A glycine, with no side chain to cover its stretch of strand, lies among isoleucines and histidines at this site on the target, a CHRD domain-containing protein. Small residues and prolines fill much of the surrounding surface.

The target sequence is: MHRMLRLSLLACAALLSAAPLAHAEMIMLKSELKAANEVPPNASTASGAAEASFDTSTKTLTWKVTFSGLSGPPIGAHFHGPSEPGKTAGIVLPFKSPEPPITGAAALTDAQAADLLAGKWYANIHTQANPGGEIRGQMTRQ

The starting design, a 65-residue minibinder, is: MTFIEFFKELLEEYKDETILAFVFKIIFIRLQRFAKKKGKKSPLDLSEEELDEFADEFKEKLKYF

This is the structural model for those sequences.
Amino acid sequence: MHRMLRLSLLACAALLSAAPLAHAEMIMLKSELKAANEVPPNASTASGAAEASFDTSTKTLTWKVTFSGLSGPPIGAHFHGPSEPGKTAGIVLPFKSPEPPITGAAALTDAQAADLLAGKWYANIHTQANPGGEIRGQMTRQ
Amino acid sequence: MTFIEFFKELLEEYKDETILAFVFKIIFIRLQRFAKKKGKKSPLDLSEEELDEFADEFKEKLKYF
């Protein structure tokens, strides 16, 4: 009985100690999507959140975007850039669907990664009432 | 520019189908608003000259999705 318990505890400890190395090269980014951030700002009370992780070794971005309270169904959602807050940019990365939760992954070019990590990408949600965007937020490193 | 030239430029500019489909949604919404501003019930009621005017105006706004 005691030998089987000791072996099980050692196997669990080994599994736990192996896990941390998988995340050594991940950069976390977050955004709060608000109508006040839009260009031009609008009166919508909708809000959203974007979370992303960037793997510097594979140059892969993985994201999740959620939101609620839009004036109507979303007609499009994307990352835009490069742009500072208060300015606009074209679509740099379209999402497959604008329906929340929005999830995806993509490999970035070096130029795209530099812009993203400099805080020059924003998530943007488009609606019929606000075709240029109802809510947006810059993606910022944590 | 003419409305036909405008559509040709869109097809040349936007090769990604997902982006292009989104751009057409935006164009249709703005056409409906433009038609309403001109006192028309539908974009189908716009004249060639009115469509050309829309094309000139909307081309500038394409920069700012």

All structures and outcomes here are computed predictions, not measurements.

At the start, the binder's second helix lies across the site. Its Phe22 rests against target Ile75, Gly76, His78, Ile91 and His126, and its Ile19 meets target Ile91 and Pro94. Farther along, binder Ile26, Ile29 and Arg33 face the target loop that includes Gln128 and Pro131. Each step applies edits to the working design, meaning the best one so far.

I19V+R33L+Y64K, compared with the starting design, is predicted to reduce affinity for the target. The edits shorten the side chain lying on target Ile91 and Pro94, remove the arginine that hydrogen-bonds to the backbone of target Gln128 and Ala129, and replace a tyrosine in the binder's tail that grazes target Thr88. The variant cannot be placed reliably, so there are no new contacts to show which change matters.

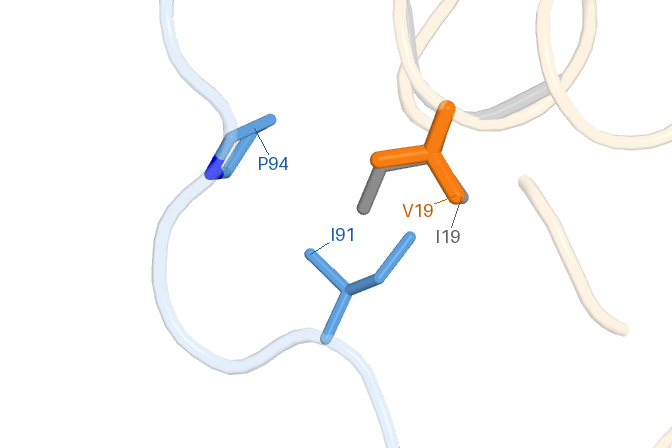
Binder edit I19V is shown with the old side chain in gray, the new one in orange, and target Ile91 and Pro94 in blue. Each close-up shows one of several predicted models, with close polar atoms joined by dashes; the text counts only contacts that most of the models share.

When introduced into this binder, R33D+Y64K has no appreciable effect on predicted binding. Binder Asp33 gives up the arginine's hydrogen bonds, while Lys64 brushes target Ala89 and Gly90 instead of Thr88. Those bonds therefore seem dispensable, unless the lysine compensates for them. The starting design remains the working design.

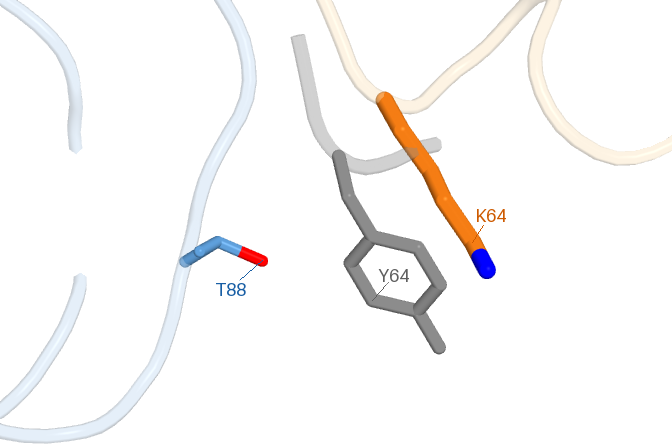
Binder edit Y64K appears beside target Thr88.

The D16M+F22T variant's modelled affinity decreases sharply. Binder Asp16, in a loop, only skims target Pro94, whereas Phe22 occupies the middle of the site. Threonine is small and polar and could hardly cover target Gly76 as a flat ring does. That is the likelier reason no dependable binding pose emerges, though the edits are not separated.

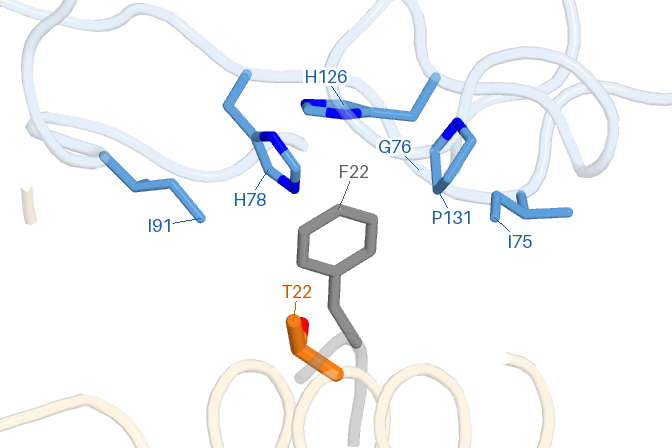
Binder edit F22T is laid onto the earlier pose, among target Ile75, Gly76, His78, Ile91 and His126.

Against the target, the F22W+R33Q form is predicted to perform far worse than the working design, and its placement is uncertain. Since the binder has tolerated losing Arg33 once, suspicion falls on the tryptophan. It remains aromatic, but its larger ring system may not fit between the target's isoleucines and histidines.

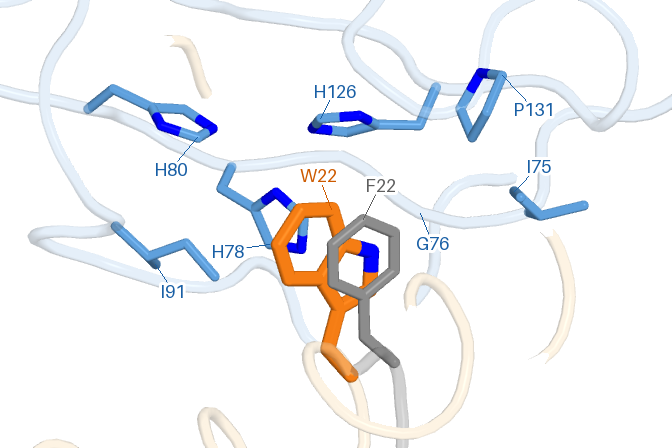
Binder edit F22W is shown with target Ile75, Gly76, His78, His80, Ile91 and His126.

The next step evaluates I26T+Q32P+F65Y, which greatly hurts computed binding and leaves no well-defined complex. Binder Thr26 brings a hydroxyl to a position that packs against target Pro131, and Tyr65 adds another to a ring lightly touching target His80, His126 and Gly132. Binder Gln32 has no lasting contact, but proline there could distort the interface helix. Any of these could contribute.

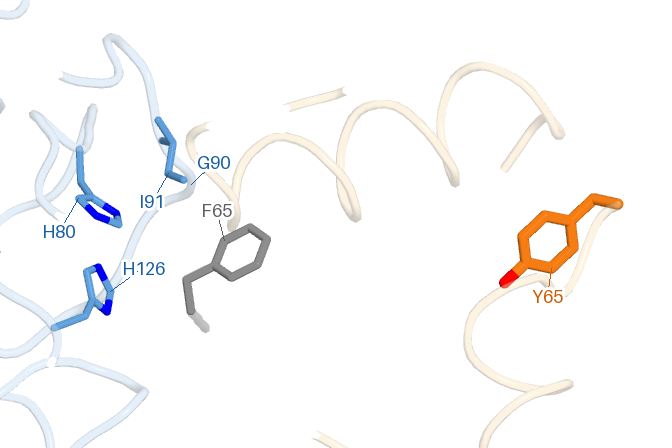
Binder edit F65Y is overlaid on the earlier pose near target His80, Gly90, Ile91 and His126.

Predicted binding by the T18Y+F22V+Y64Q variant trails that of the working design by a wide margin, with no trustworthy pose. Before the edits, binder Thr18 only brushes target Pro94 and Phe95, and binder Tyr64 is similarly peripheral. The loss of the binder's Phe22 ring is again the plausible cause: valine is hydrophobic, but probably too short to span the same surface.

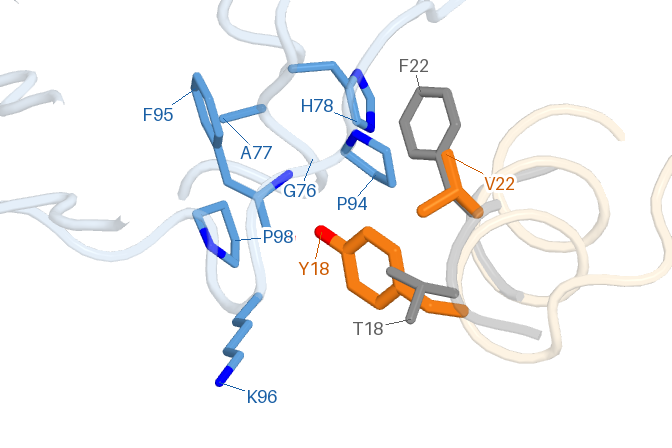
Binder edits F22V+T18Y are laid onto the earlier pose beside target Gly76, His78, Pro94 and Phe95.

I19V+I26V, compared with the working design, is predicted to enhance affinity greatly. Each edit trims one carbon while keeping a branched, nonpolar side chain. Binder Val19 retains target Pro94 but releases Ile91, and binder Val26 still sits against target Pro131. Elsewhere, binder Phe65 gains a backbone hydrogen bond to target His80. Smaller side chains may let the helix and tail settle more comfortably, although neither valine can be credited alone. Both edits are carried forward.

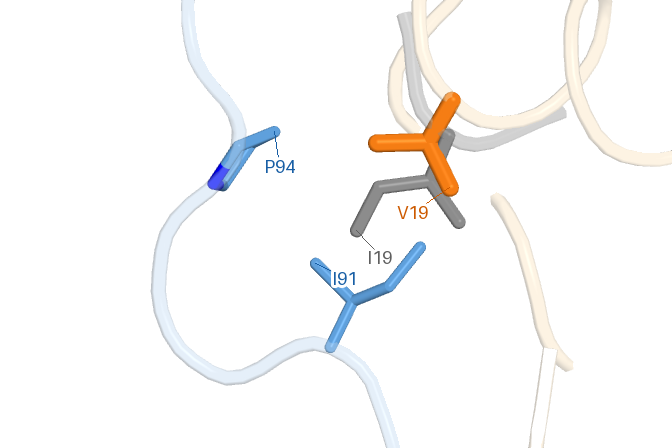
Binder edit I19V is shown against target Ile91 and Pro94.

When introduced into this new working design, I29S+F65Y severely impairs modelled binding, and the binder finds no clear position. Serine is unlikely to replace the nonpolar packing of binder Ile29 against target Gln128 and Pro131. Tyrosine could in principle keep the tail's backbone bond to target His80, but its hydroxyl may carry a cost of its own.

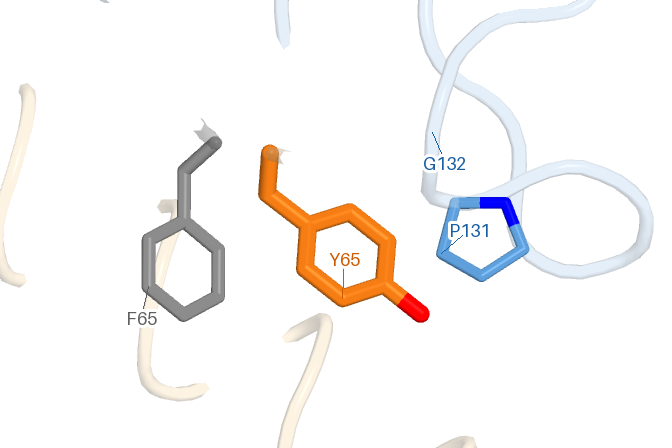
Binder edit F65Y appears with target Pro131 and Gly132.

The V19I+K63P variant's predicted affinity falls steeply. Binder Ile19 regains target Ile91 alongside Pro94, so an added contact is no guarantee of improvement. In the tail, binder Lys63 has a backbone-to-backbone hydrogen bond with target Gly90, which Pro63 reduces to a glancing touch. Proline lacks an amide hydrogen and restricts the backbone, which could explain that change, but the restored isoleucine may share responsibility for the outcome.

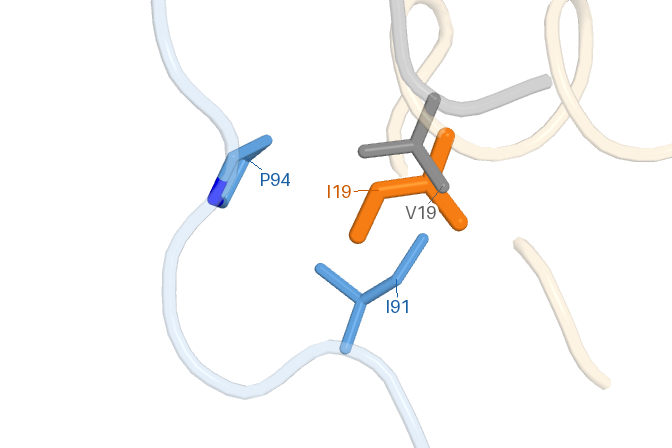
Binder edit V19I is shown next to target Ile91 and Pro94.

Against the target, the I29W+K63A form is expected to perform much worse than the working design. No reliable pose results. Alanine can in principle make the same backbone bond to target Gly90 as binder Lys63, so the stronger suspect is tryptophan, which may be too bulky where binder Ile29 meets target Gln128 and Pro131.

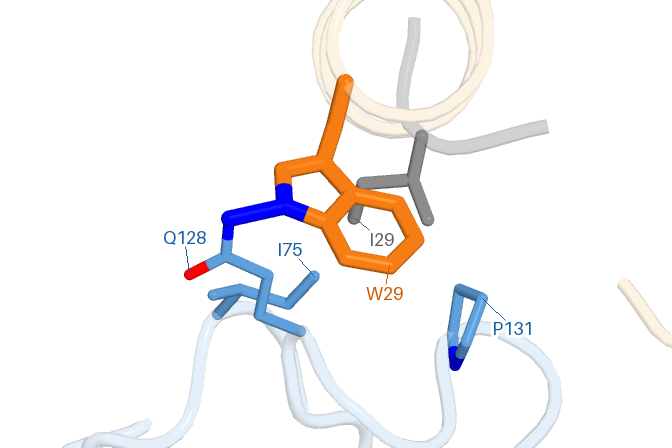
Binder edit I29W is drawn with target Ile75, Gln128 and Pro131.

Binding is next computed for V26T+Y64E+F65Y, which hurts it badly and leaves the complex unresolved. Threonine is nearly valine's shape, but offers a polar group to the nonpolar ring of target Pro131. Glutamate replaces binder Tyr64, which now rests on target Ala89, with a negative charge. F65Y has accompanied a large loss each time, yet never appears alone, so its share is unknown.

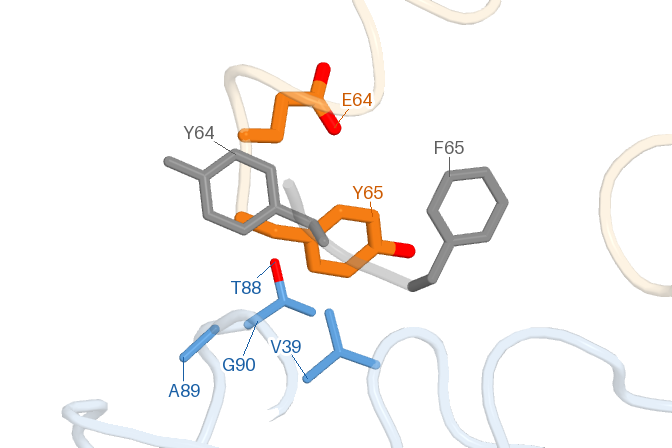
Binder edits F65Y+Y64E are overlaid on the earlier pose near target Val39, Thr88, Ala89 and Gly90.

Predicted binding by the D56E+Y64S variant surpasses that of the working design. Binder position 56, in the third helix, makes no sustained target contact with either acid. Binder Ser64 trades the tyrosine's packing against target Ala89 for light contact along Thr88, Ala89 and Gly90. A small polar residue may suit that loop, but the contacts do not clearly explain the gain. Both edits join the working design.

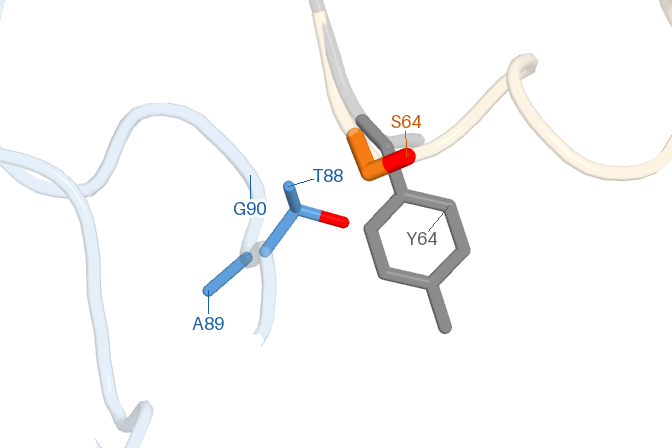
Binder edit Y64S is shown along target Thr88, Ala89 and Gly90.

F22S+I29M+R33V, compared with the working design, is predicted to reduce affinity drastically. The binder loses its central ring, swaps the branched side chain against target Gln128 and Pro131 for a flexible one, and gives up the arginine's hydrogen bonds. It has no credible pose. The result agrees with the other replacements of binder Phe22, though too much changes to assign a cause.

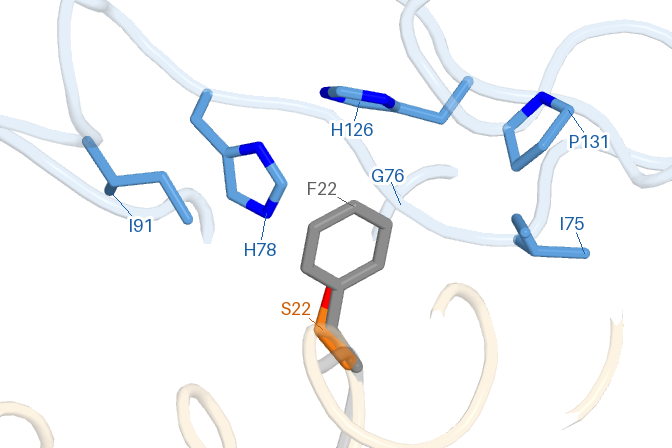
Binder edit F22S is laid onto the earlier pose with target Ile75, Gly76, His78, Ile91 and His126.

When introduced into this binder, Y14F+E57K impairs predicted binding. Neither position, one in a loop and one in the third helix, engages the target steadily before or after, and binder Phe65 even gains a backbone-to-backbone hydrogen bond with target Ile91. The contacts do not account for the loss.

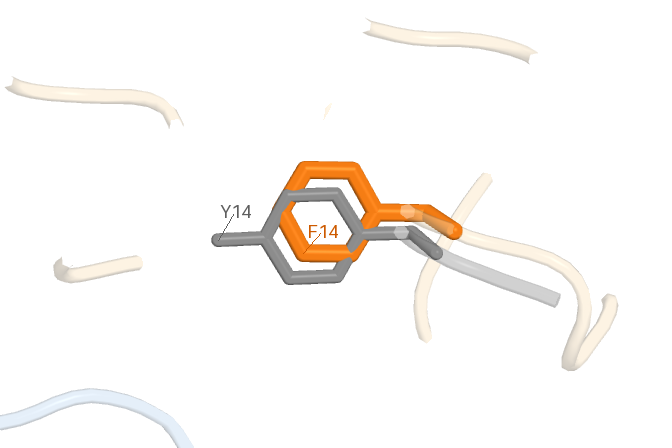
Binder edit Y14F is shown with no target residue close enough to draw.

The K25R+E60D variant's computed affinity is essentially maintained. On the second helix, binder Arg25 packs against target Ile75, which the lysine only grazes, while position 60 stays out of the interface. Binder Lys63 also recovers its backbone bond with target Gly90, absent from the current working design. These additions bring no evident benefit, and neither edit is kept.

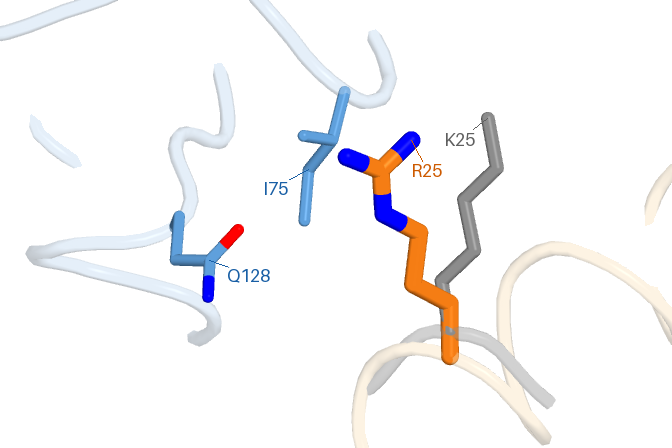
Binder edit K25R appears beside target Ile75 and Gln128.

Against the target, the K63P+F65W form is predicted to perform worse than the working design. Binder Trp65 keeps the backbone hydrogen bond to target His80, packs against that residue, and adds backbone hydrogen bonds to target Tyr122, Asn124 and Ala89. Binder Pro63 skims target Ala89 and Gly90, much as the lysine skims Gly90. The richer contacts do not explain the decline; proline may strain the tail, or tryptophan may be costly to accommodate.

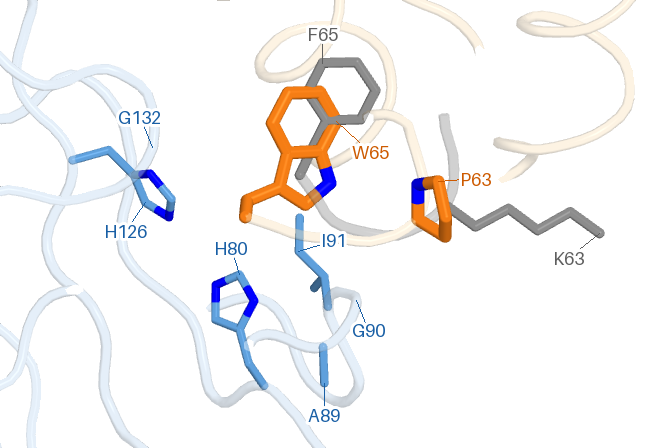
Binder edits F65W+K63P are drawn with target His80, Ala89, Gly90, Ile91 and His126.

The next step evaluates V19E+F22M, which hurts modelled binding severely and yields no settled pose. Glutamate puts a charge where binder Val19 covers target Pro94. Methionine preserves the hydrophobicity of binder Phe22 but lacks its rigid, flat face. Either change could undermine the packing at this end of the helix.

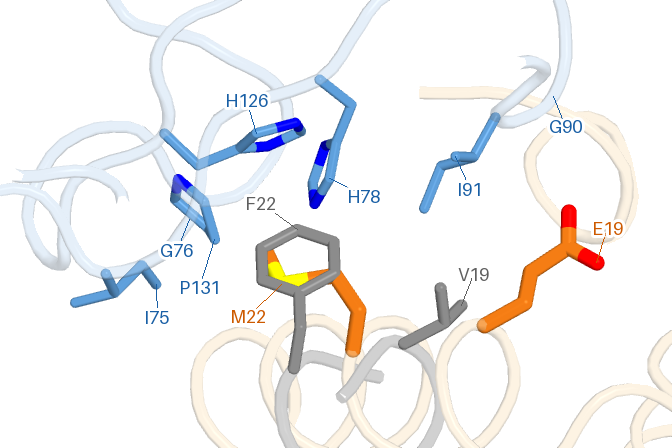
Binder edits F22M+V19E are shown with target Ile75, Gly76, His78, Ile91 and His126.

Predicted binding by the T18K+R30Y+E60D variant exceeds that of the working design. Where binder Arg30 only brushes target Gly132, Tyr30 hydrogen-bonds to that residue's backbone and packs against target Pro131. Binder Arg33 gains packing against target Pro131, as does binder Ser64 against target Thr88. Meanwhile, binder position 18 loses a faint contact with target Phe95, and binder Phe65 loses its bond to target His80. Aromatic rings pair well with proline, and binder Lys18 and Asp60 make no steady contact, so the tyrosine is the likeliest contributor, though it is not isolated. All three edits are kept.

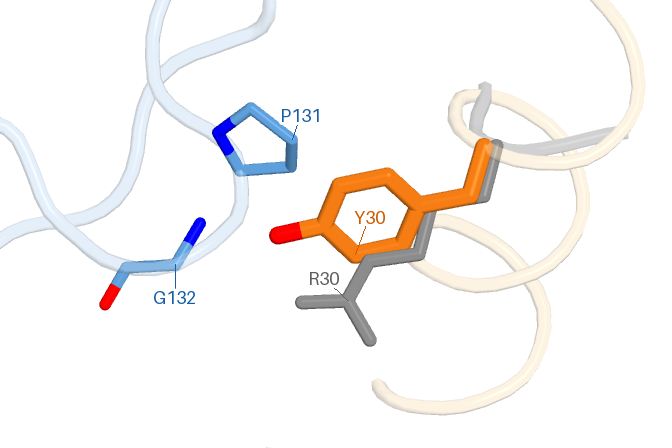
Binder edit R30Y is shown with target Pro131 and Gly132.

The best design overall carries T18K+I19V+I26V+R30Y+D56E+E60D+Y64S. It is predicted to bind far better than the start, and its interface is modelled with confidence.

Its sequence is: MTFIEFFKELLEEYKDEKVLAFVFKVIFIYLQRFAKKKGKKSPLDLSEEELDEFAEEFKDKLKSF

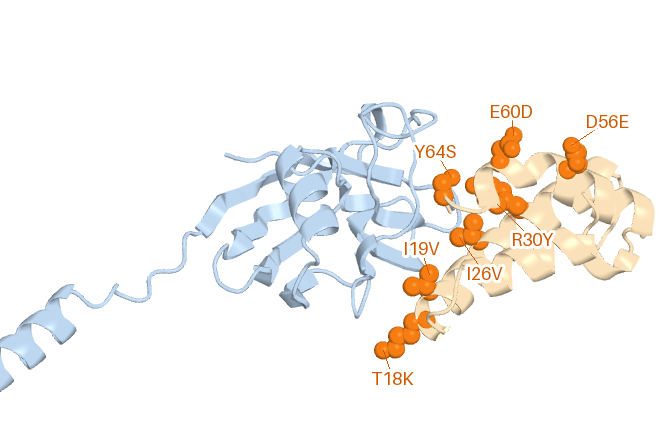
The whole final complex shows the target in pale blue and the binder in pale orange, with side chains that differ from the start as orange spheres.

The predictions favor a binder helix that lays Phe22 over target Gly76 and the neighboring isoleucines and histidines. On either side they favor compact nonpolar residues, with binder Val19 on target Pro94 and binder Val26 on target Pro131. Binder Ile29 and Tyr30 extend the packing around Pro131, and the tyrosine also bonds to the backbone of target Gly132. Binder Arg33 bonds to the same loop but appears less essential. In the tail, a small polar residue fits: binder Ser64 hydrogen-bonds to target Thr88 and packs against it and Ala89.

Because every step combines edits, the cautions are inferences. The predictions disfavor every variant that replaces binder Phe22, whether with a smaller, larger or more flexible residue. They also argue against polar or charged side chains at binder positions 19, 26 and 29, a bulky ring at 29, proline in the interface helix or at 63, and tyrosine or tryptophan in place of Phe65.